# Fitting a minibinder to an anti-sigma factor antagonist

The starting design is an 85-residue minibinder that lays two helices and their connecting loop against an anti-sigma factor antagonist from Actinomycetota. All structures and binding outcomes here are computed, not measured.

Target: MSRALGYDPVPEAHRGGPLLDIQVEEADSYTVCRPVGELDAYNVSQFREALGKLTSRPKLLIDMSAVPFVDSAGLGALIGGIRRAREAGGEVAVCCNRPTLTRLLHTTGFDRIVTVAETMAEAAGALAEPASR

Starting design: SRMIRLAGMLIEELEDMVYFFYLHGPFGEETEQAKKDNELFEEIFEVFMKLGRAIDNDDDEDIERLKYKYLELKERFEEFERRNQ

Co-folded model of the target and the binder:
Amino acid sequence: MSRALGYDPVPEAHRGGPLLDIQVEEADSYTVCRPVGELDAYNVSQFREALGKLTSRPKLLIDMSAVPFVDSAGLGALIGGIRRAREAGGEVAVCCNRPTLTRLLHTTGFDRIVTVAETMAEAAGALAEPASR
Amino acid sequence: SRMIRLAGMLIEELEDMVYFFYLHGPFGEETEQAKKDNELFEEIFEVFMKLGRAIDNDDDEDIERLKYKYLELKERFEEFERRNQ
């Protein structure tokens, strides 16, 4: 079966099919997990694995601002990762400055599950507050 | 309007369904049943998005049509809910 290039031309990091780059940054009081690229059924296992390695962190900030598209598999991985991190006793917040994705998360009730903030500062602020749930 | 109030009630019900999927969803599973449950999850999101647009546009007819789609999803969701007791 021939491979498909299912993305706009970008530097050669996307060879052999859709790839997801996941940046992990350790700040003084929280960890940032930042997927970069489309998040879909082809690459969701990479995101799920990355979140799995971070479930022991006490404060986790998931930055979706570099994700131009997410399907239901990606949303499922996000929800599952949040569930696992909280089961381990952690605090989680989501940051996204993309209006279309932010609206999707707000209108579908993700803000009942997790803080969804438009800026890193707001998301980090939510992680600094005492656990209330 | 009466239809806007109805849409608000449907949104609350859909939010409860999404929360239940947060608790019990088979997001990493590859079984045939998990695929069906994930399709239901996607359809719930689709109705959510369409309902939000219908409210924004004051489109009472579309709210009415989405109510019937919601009722179909609710029956399927109740089956999913029973399996996860």
């Amino acid at each position: 079966m021939s491979r498909a290039l299912g993305y706009d031309p970008v530097p050669e990091a996307h060879r052999g099919g859709p790839l997801l780059d996941i940046q992990v940054e350790e700040a003084d009081s929280y960890t940032v997990c930042r997927p970069v690229g489309e998040l879909d059924a082809y690459n969701v296992s990479q995101f799920r694995e990355a979140l799995g390695k971070l479930t022991s962190r006490p404060k986790l900030l998931i930055d979706m601002s570099a994700v131009p598209f997410v399907d239901s598999a990606g949303l499922g991985a996000l929800i599952g990762g949040i569930r696992r991190a909280r089961e381990a006793g952690g605090e989680v917040a989501v940051c996204c400055n993309r209006p279309t994705l932010t609206r999707l998360l707000h209108t579908t009730g993700f803000d009942r599950i997790v803080t969804v903030a438009e800026t890193m500062a707001e998301a980090a602020g939510a992680l600094a507050e005492p656990a209330s749930r | 309007s009466r239809m806007i109030r109805l849409a608000g009630m449907l949104i609350e019900e859909l939010e409860d369904m999404v929360y239940f999927f947060y608790l019990h969803g088979p997001f990493g599973e590859e079984t045939e049943q998990a695929k069906k449950d994930n399709e239901l999850f996607e359809e719930i999101f689709e109705v959510f998005m369409k309902l939000g647009r219908a409210i924004d546009n004051d489109d009472d007819e579309d709210i009415e049509r989405l109510k019937y789609k919601y009722l179909e999803l609710k029956e399927r969701f109740e089956e999913f809910e029973r399996r996860n007791q």

On binder helix 1, Tyr19 and Tyr22 meet target Ile113. On helix 2, Phe41, Phe45 and Met49 cover target Ile79, Leu75 and Leu104, respectively. Binder Asp16 and Asp56 form salt bridges with target Arg112 and Arg103.

Each candidate edits the best binder so far, called the parent sequence.

## The loop and helix 1

Problem: Would the Phe27Tyr candidate bind better or worse than the parent sequence?

Solution: Worse, by prediction. Binder Phe27 lies against target Gly76, Ile79 and Gly80, whereas the tyrosine variant cannot be placed reliably. This nonpolar patch may accommodate a hydroxyl poorly.

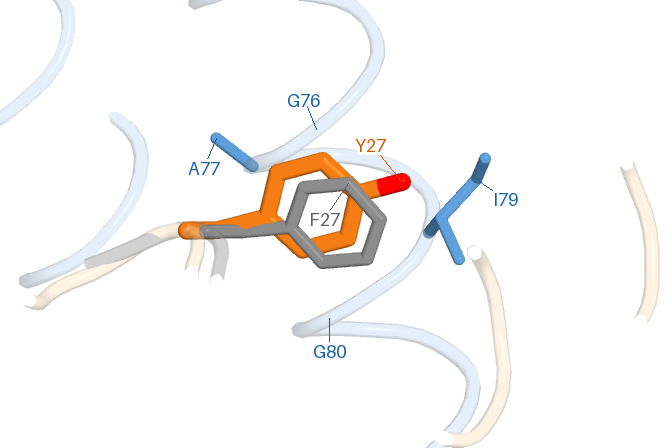
Phe27Tyr overlaid on the parent pose near target Gly76, Ile79 and Gly80, with the old side chain gray, the new orange and target residues blue. Here and below, any dashes link polar atoms that lie close in one sampled model; a bond that most other predictions lack is treated as absent in the text.

Problem: How does Glu15Gln affect complex formation?

Solution: It is predicted to be strongly favoured, and this candidate becomes the parent sequence. The binder shifts, moving residue 15 from target Gly109 to Thr107. Binder Val18 gains target Thr108 and binder Tyr19 gains Gly109 and Arg112, although Asp16 loses its salt bridge. A neutral amide is plausibly easier to bury here than a carboxylate.

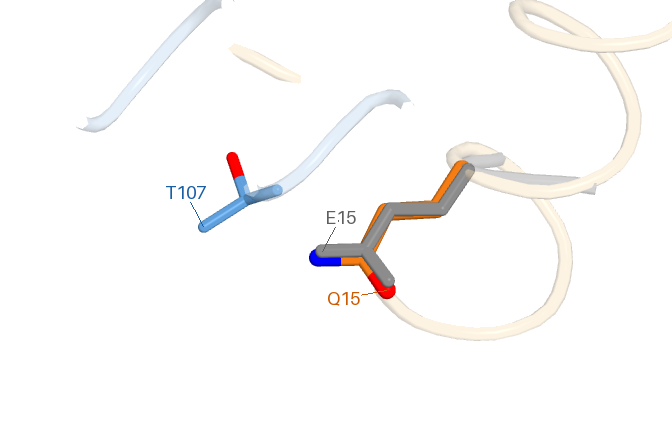
Glu15Gln beside target Thr107, with the old binder overlaid on the new pose.

## The aromatic side chains

Problem: Is binding preserved with Tyr19Phe and Phe48Trp?

Solution: No, predicted binding falls sharply. In a shifted pose, binder Phe19 keeps target Ile113 but loses Gly109 and Arg112, while the bulkier Trp48 spans target Thr108 and Gly109. Either the missing hydroxyl or the larger ring could be responsible.

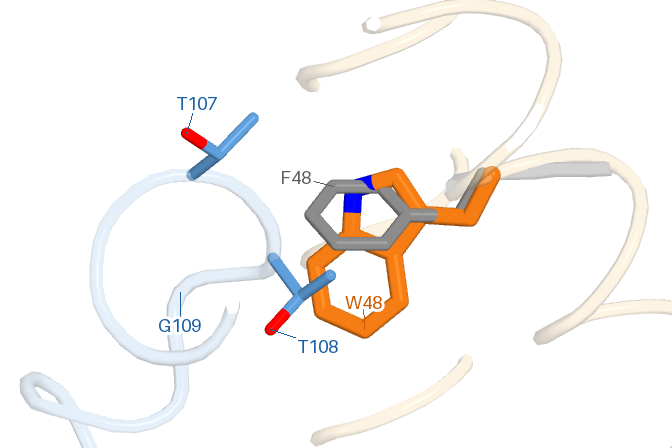
Phe48Trp near target Thr107, Thr108 and Gly109, overlaid in the new pose.

Problem: Would Leu23Met with Phe27Asp bind better or worse?

Solution: Far worse, in the model. Binder Met23 keeps target Ile113 and adds a backbone hydrogen bond to Arg83. Binder Asp27 trades target Gly76 and Ile79 for salt bridges with Arg48 and Arg84. These may not repay the lost ring packing, though neither edit is tested alone.

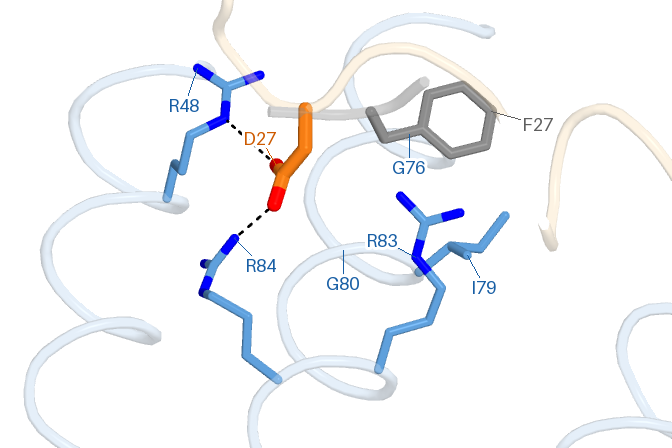
Phe27Asp among target Arg48, Gly76, Ile79 and Arg84.

Problem: What does Phe48Glu do to complex formation?

Solution: It is predicted to be about unaffected, so the parent sequence stays. Binder Glu48 still meets target Thr108, and as the pose shifts, binder Gln15 gains hydrogen bonds to the target backbone. The ring at 48 appears dispensable.

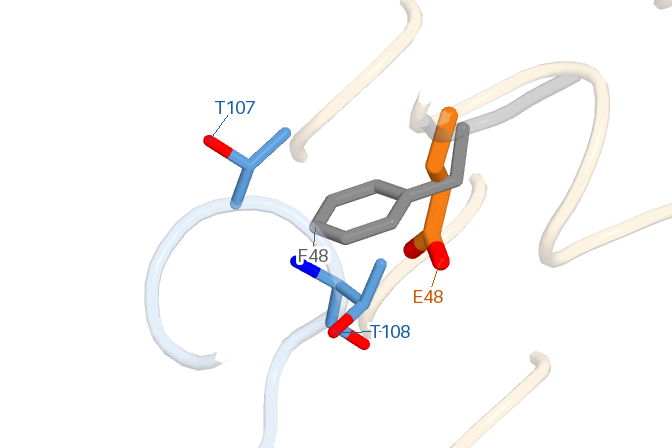
Phe48Glu beside target Thr107 and Thr108, overlaid in the new pose.

Problem: Does binding hold up with Tyr19Leu and Glu79Arg?

Solution: No, modelled binding is greatly reduced. Binder Leu19 retains target Gly109, Arg112 and Ile113, and binder position 79, on helix 3, makes no lasting contact in either form. Binder Val18 loses target Thr108, but the contacts do not readily explain so large a drop.

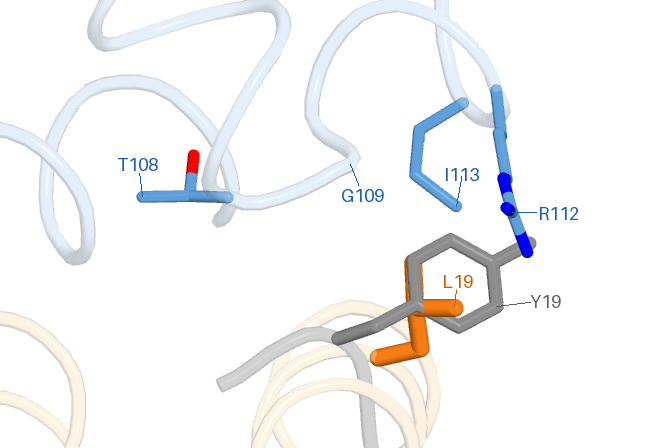
Tyr19Leu against target Gly109, Arg112 and Ile113.

Problem: Would Gln15His with Phe27Tyr bind more or less tightly than the parent sequence?

Solution: Much less tightly, by prediction. Binder Gln15 meets target Thr107 and binder Phe27 meets Gly76 and Ile79, but the candidate has no dependable placement to compare. Tyr27 is a suspect, given its earlier result, though His15 may contribute.

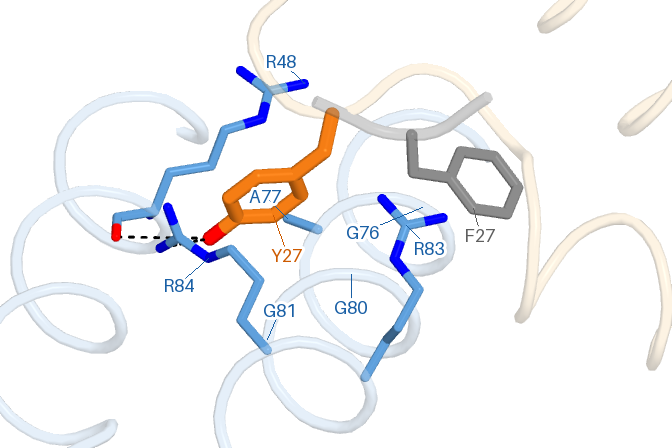
Phe27Tyr near target Gly76, Gly80, Arg83 and Arg84.

Problem: How does complex formation respond to Tyr22Val?

Solution: It is predicted to be strongly disfavoured. Binder Val22 keeps target Ile79, Ile113 and the backbone hydrogen bond to Arg83. It loses target Thr108, Gly109 and Phe110, including a hydrogen bond to Thr108. Valine is probably too short to span this surface.

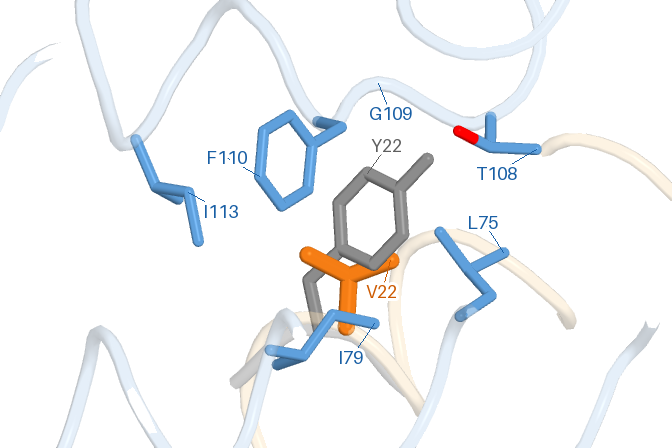
Tyr22Val among target Ile79, Thr108, Phe110 and Ile113.

Problem: Is binding retained with Tyr19Glu and Phe27Arg?

Solution: No, it is expected to be far weaker. The pose shifts, and binder Glu19 loses hold of target Gly109, Arg112 and Ile113. Binder Arg27 leaves target Gly76 and Ile79 to pair with Glu87, close to the like-charged Arg83. Either exchange of a ring for a charge could be costly.

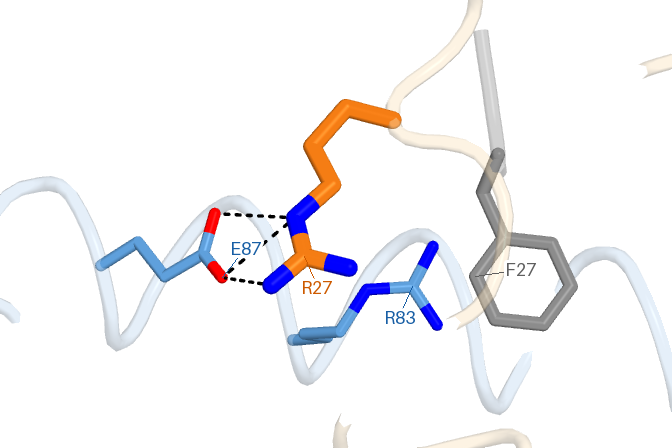
Phe27Arg near target Arg83 and Glu87, overlaid in the new pose.

## Helix 2 and its neighbours

Problem: Would Phe45Leu with Phe48Ala bind better or worse?

Solution: Better, by prediction, and both edits enter the parent sequence. Binder Leu45 keeps target Ser72 and Leu75 while exchanging Asp71 and Leu104 for Ile79 and Thr108. Binder Ala48 still reaches target Thr108, and Gln15 now hydrogen bonds to the backbone of target His106 and Thr107. The smaller pair may let the helices settle more comfortably in the shifted pose.

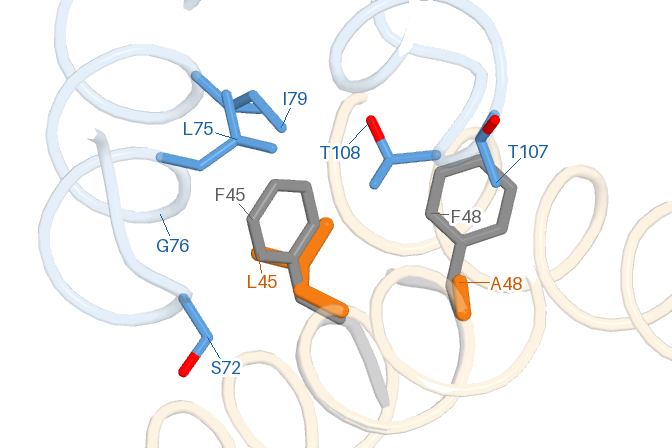
Phe45Leu and Phe48Ala near target Leu75, Ile79 and Thr108, overlaid in the new pose.

Problem: What do Asp16His and Glu46His do to complex formation?

Solution: The model leaves it essentially unchanged, and neither edit is kept. Binder Asp16, paired again with target Arg112 in this parent, gives way to a histidine that only brushes it. Binder position 46 grazes target Ser72 either way. The salt bridge seems to matter little.

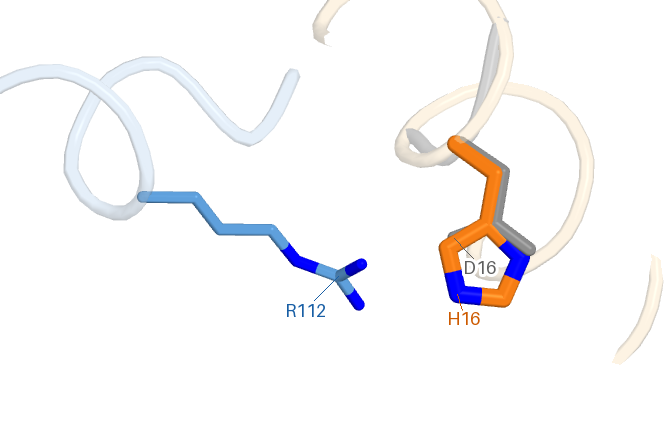
Asp16His beside target Arg112.

Problem: Is binding preserved in the Glu42Asp candidate?

Solution: No, computed binding is reduced. Binder Glu42 rests on target Ser72 and Ala73, with a backbone hydrogen bond to Ser72. Aspartate still hydrogen bonds to Ser72 but loses Ala73. With the charge unchanged, shorter reach is the likely cause.

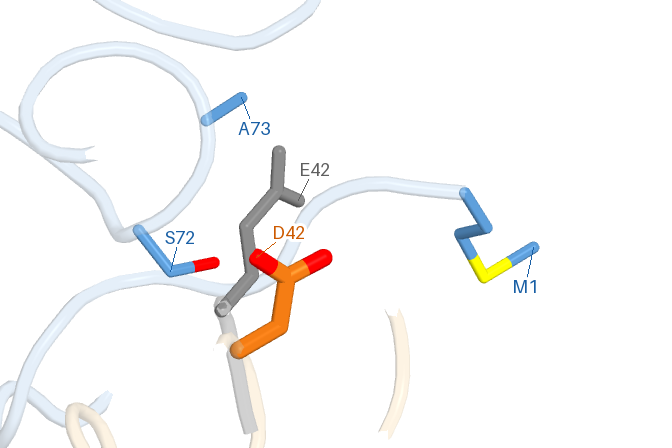
Glu42Asp beside target Ser72 and Ala73.

Problem: Would Phe21Asp with Leu45Met bind better or worse than the parent sequence?

Solution: Far worse, the model predicts. Binder position 21 stays at the fringe near target Arg83, while Met45 loses target Ser72. Aspartate might destabilize helix 1, or methionine might fit less well, but the pair cannot separate these explanations.

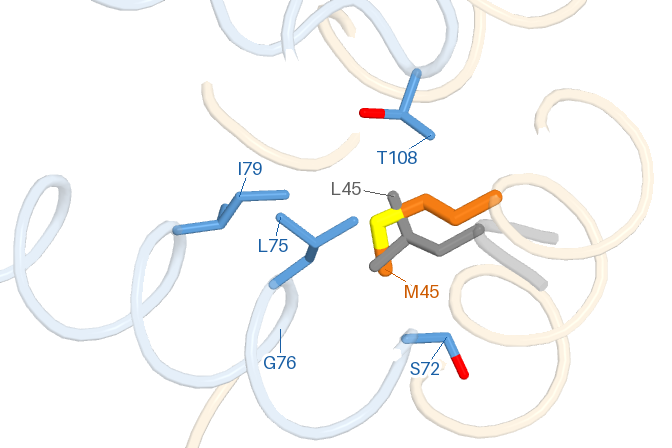
Leu45Met among target Ser72, Leu75, Ile79 and Thr108.

## Around target Thr107 and Thr108

Problem: How does Ile11Thr affect complex formation?

Solution: Little change is predicted, and the parent sequence stands. Binder Ile11 leans on target Thr107, which the smaller threonine only skims, suggesting a peripheral contact.

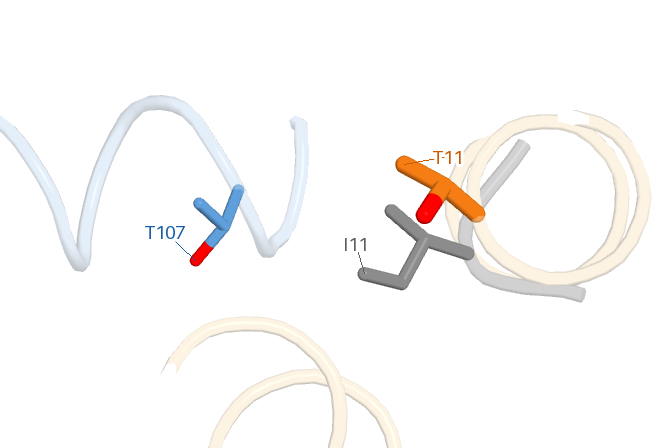
Ile11Thr beside target Thr107.

Problem: Is binding maintained with Gly25Val and Ala48Lys?

Solution: No, predicted binding drops steeply. Binder Val25 keeps the backbone hydrogen bond to target Arg83, and Lys48 adds a bond to the backbone of target Thr108. However, binder Gln15 loses its bonds to target His106 and Thr107. Valine may strain a loop suited to glycine, or lysine may disturb its neighbours.

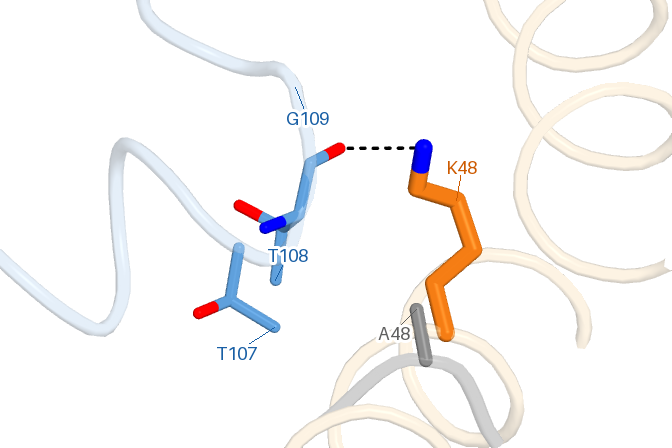
Ala48Lys near target Thr107, Thr108 and Gly109.

Problem: Would Tyr19Thr with Met49Lys bind better or worse?

Solution: Worse, by prediction. Binder Thr19 loses target Arg112 and scarcely reaches Ile113. Binder Met49 spreads over target Asp71, Ser72, Leu75, Leu104 and Thr108, whereas lysine keeps only Leu104. Thinner packing at either site could explain the loss.

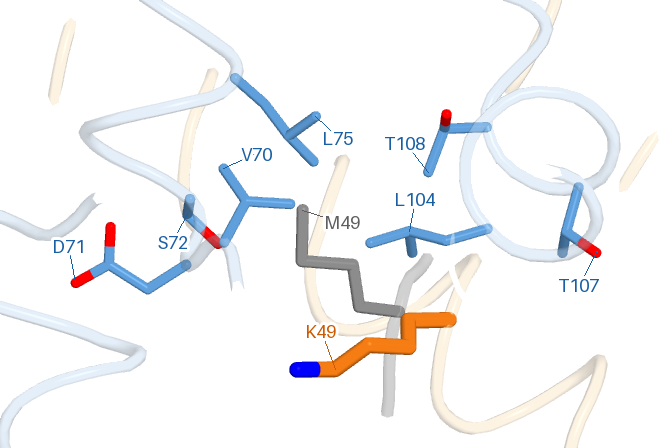
Met49Lys among target Asp71, Leu75, Leu104 and Thr108.

## The whole interface

The best design carries Glu15Gln, Phe45Leu and Phe48Ala, and is predicted to bind far better than the start.

Final design: SRMIRLAGMLIEELQDMVYFFYLHGPFGEETEQAKKDNELFEEILEVAMKLGRAIDNDDDEDIERLKYKYLELKERFEEFERRNQ

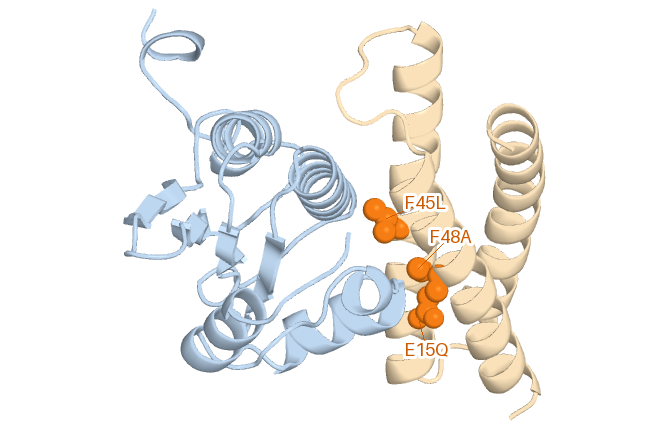
The final complex, with the target pale blue, the binder pale orange and the side chains of Gln15, Leu45 and Ala48 as orange spheres.

The predictions favor a binder that covers target Leu75, Ile79 and Ile113 with nonpolar side chains. Single edits support neutral glutamine at binder position 15, a long aromatic tyrosine at 22, phenylalanine at 27 and glutamate's reach at 42. Paired edits, less conclusively, support Tyr19, Gly25, Met49 and the compact Leu45 with Ala48. Binder positions 11, 16 and 46 tolerate the changes tried.

The predictions argue against shortening binder residues 22 or 42, or adding a hydroxyl at 27. Candidates with a charge at 27 also fare poorly in the model, even when they gain salt bridges.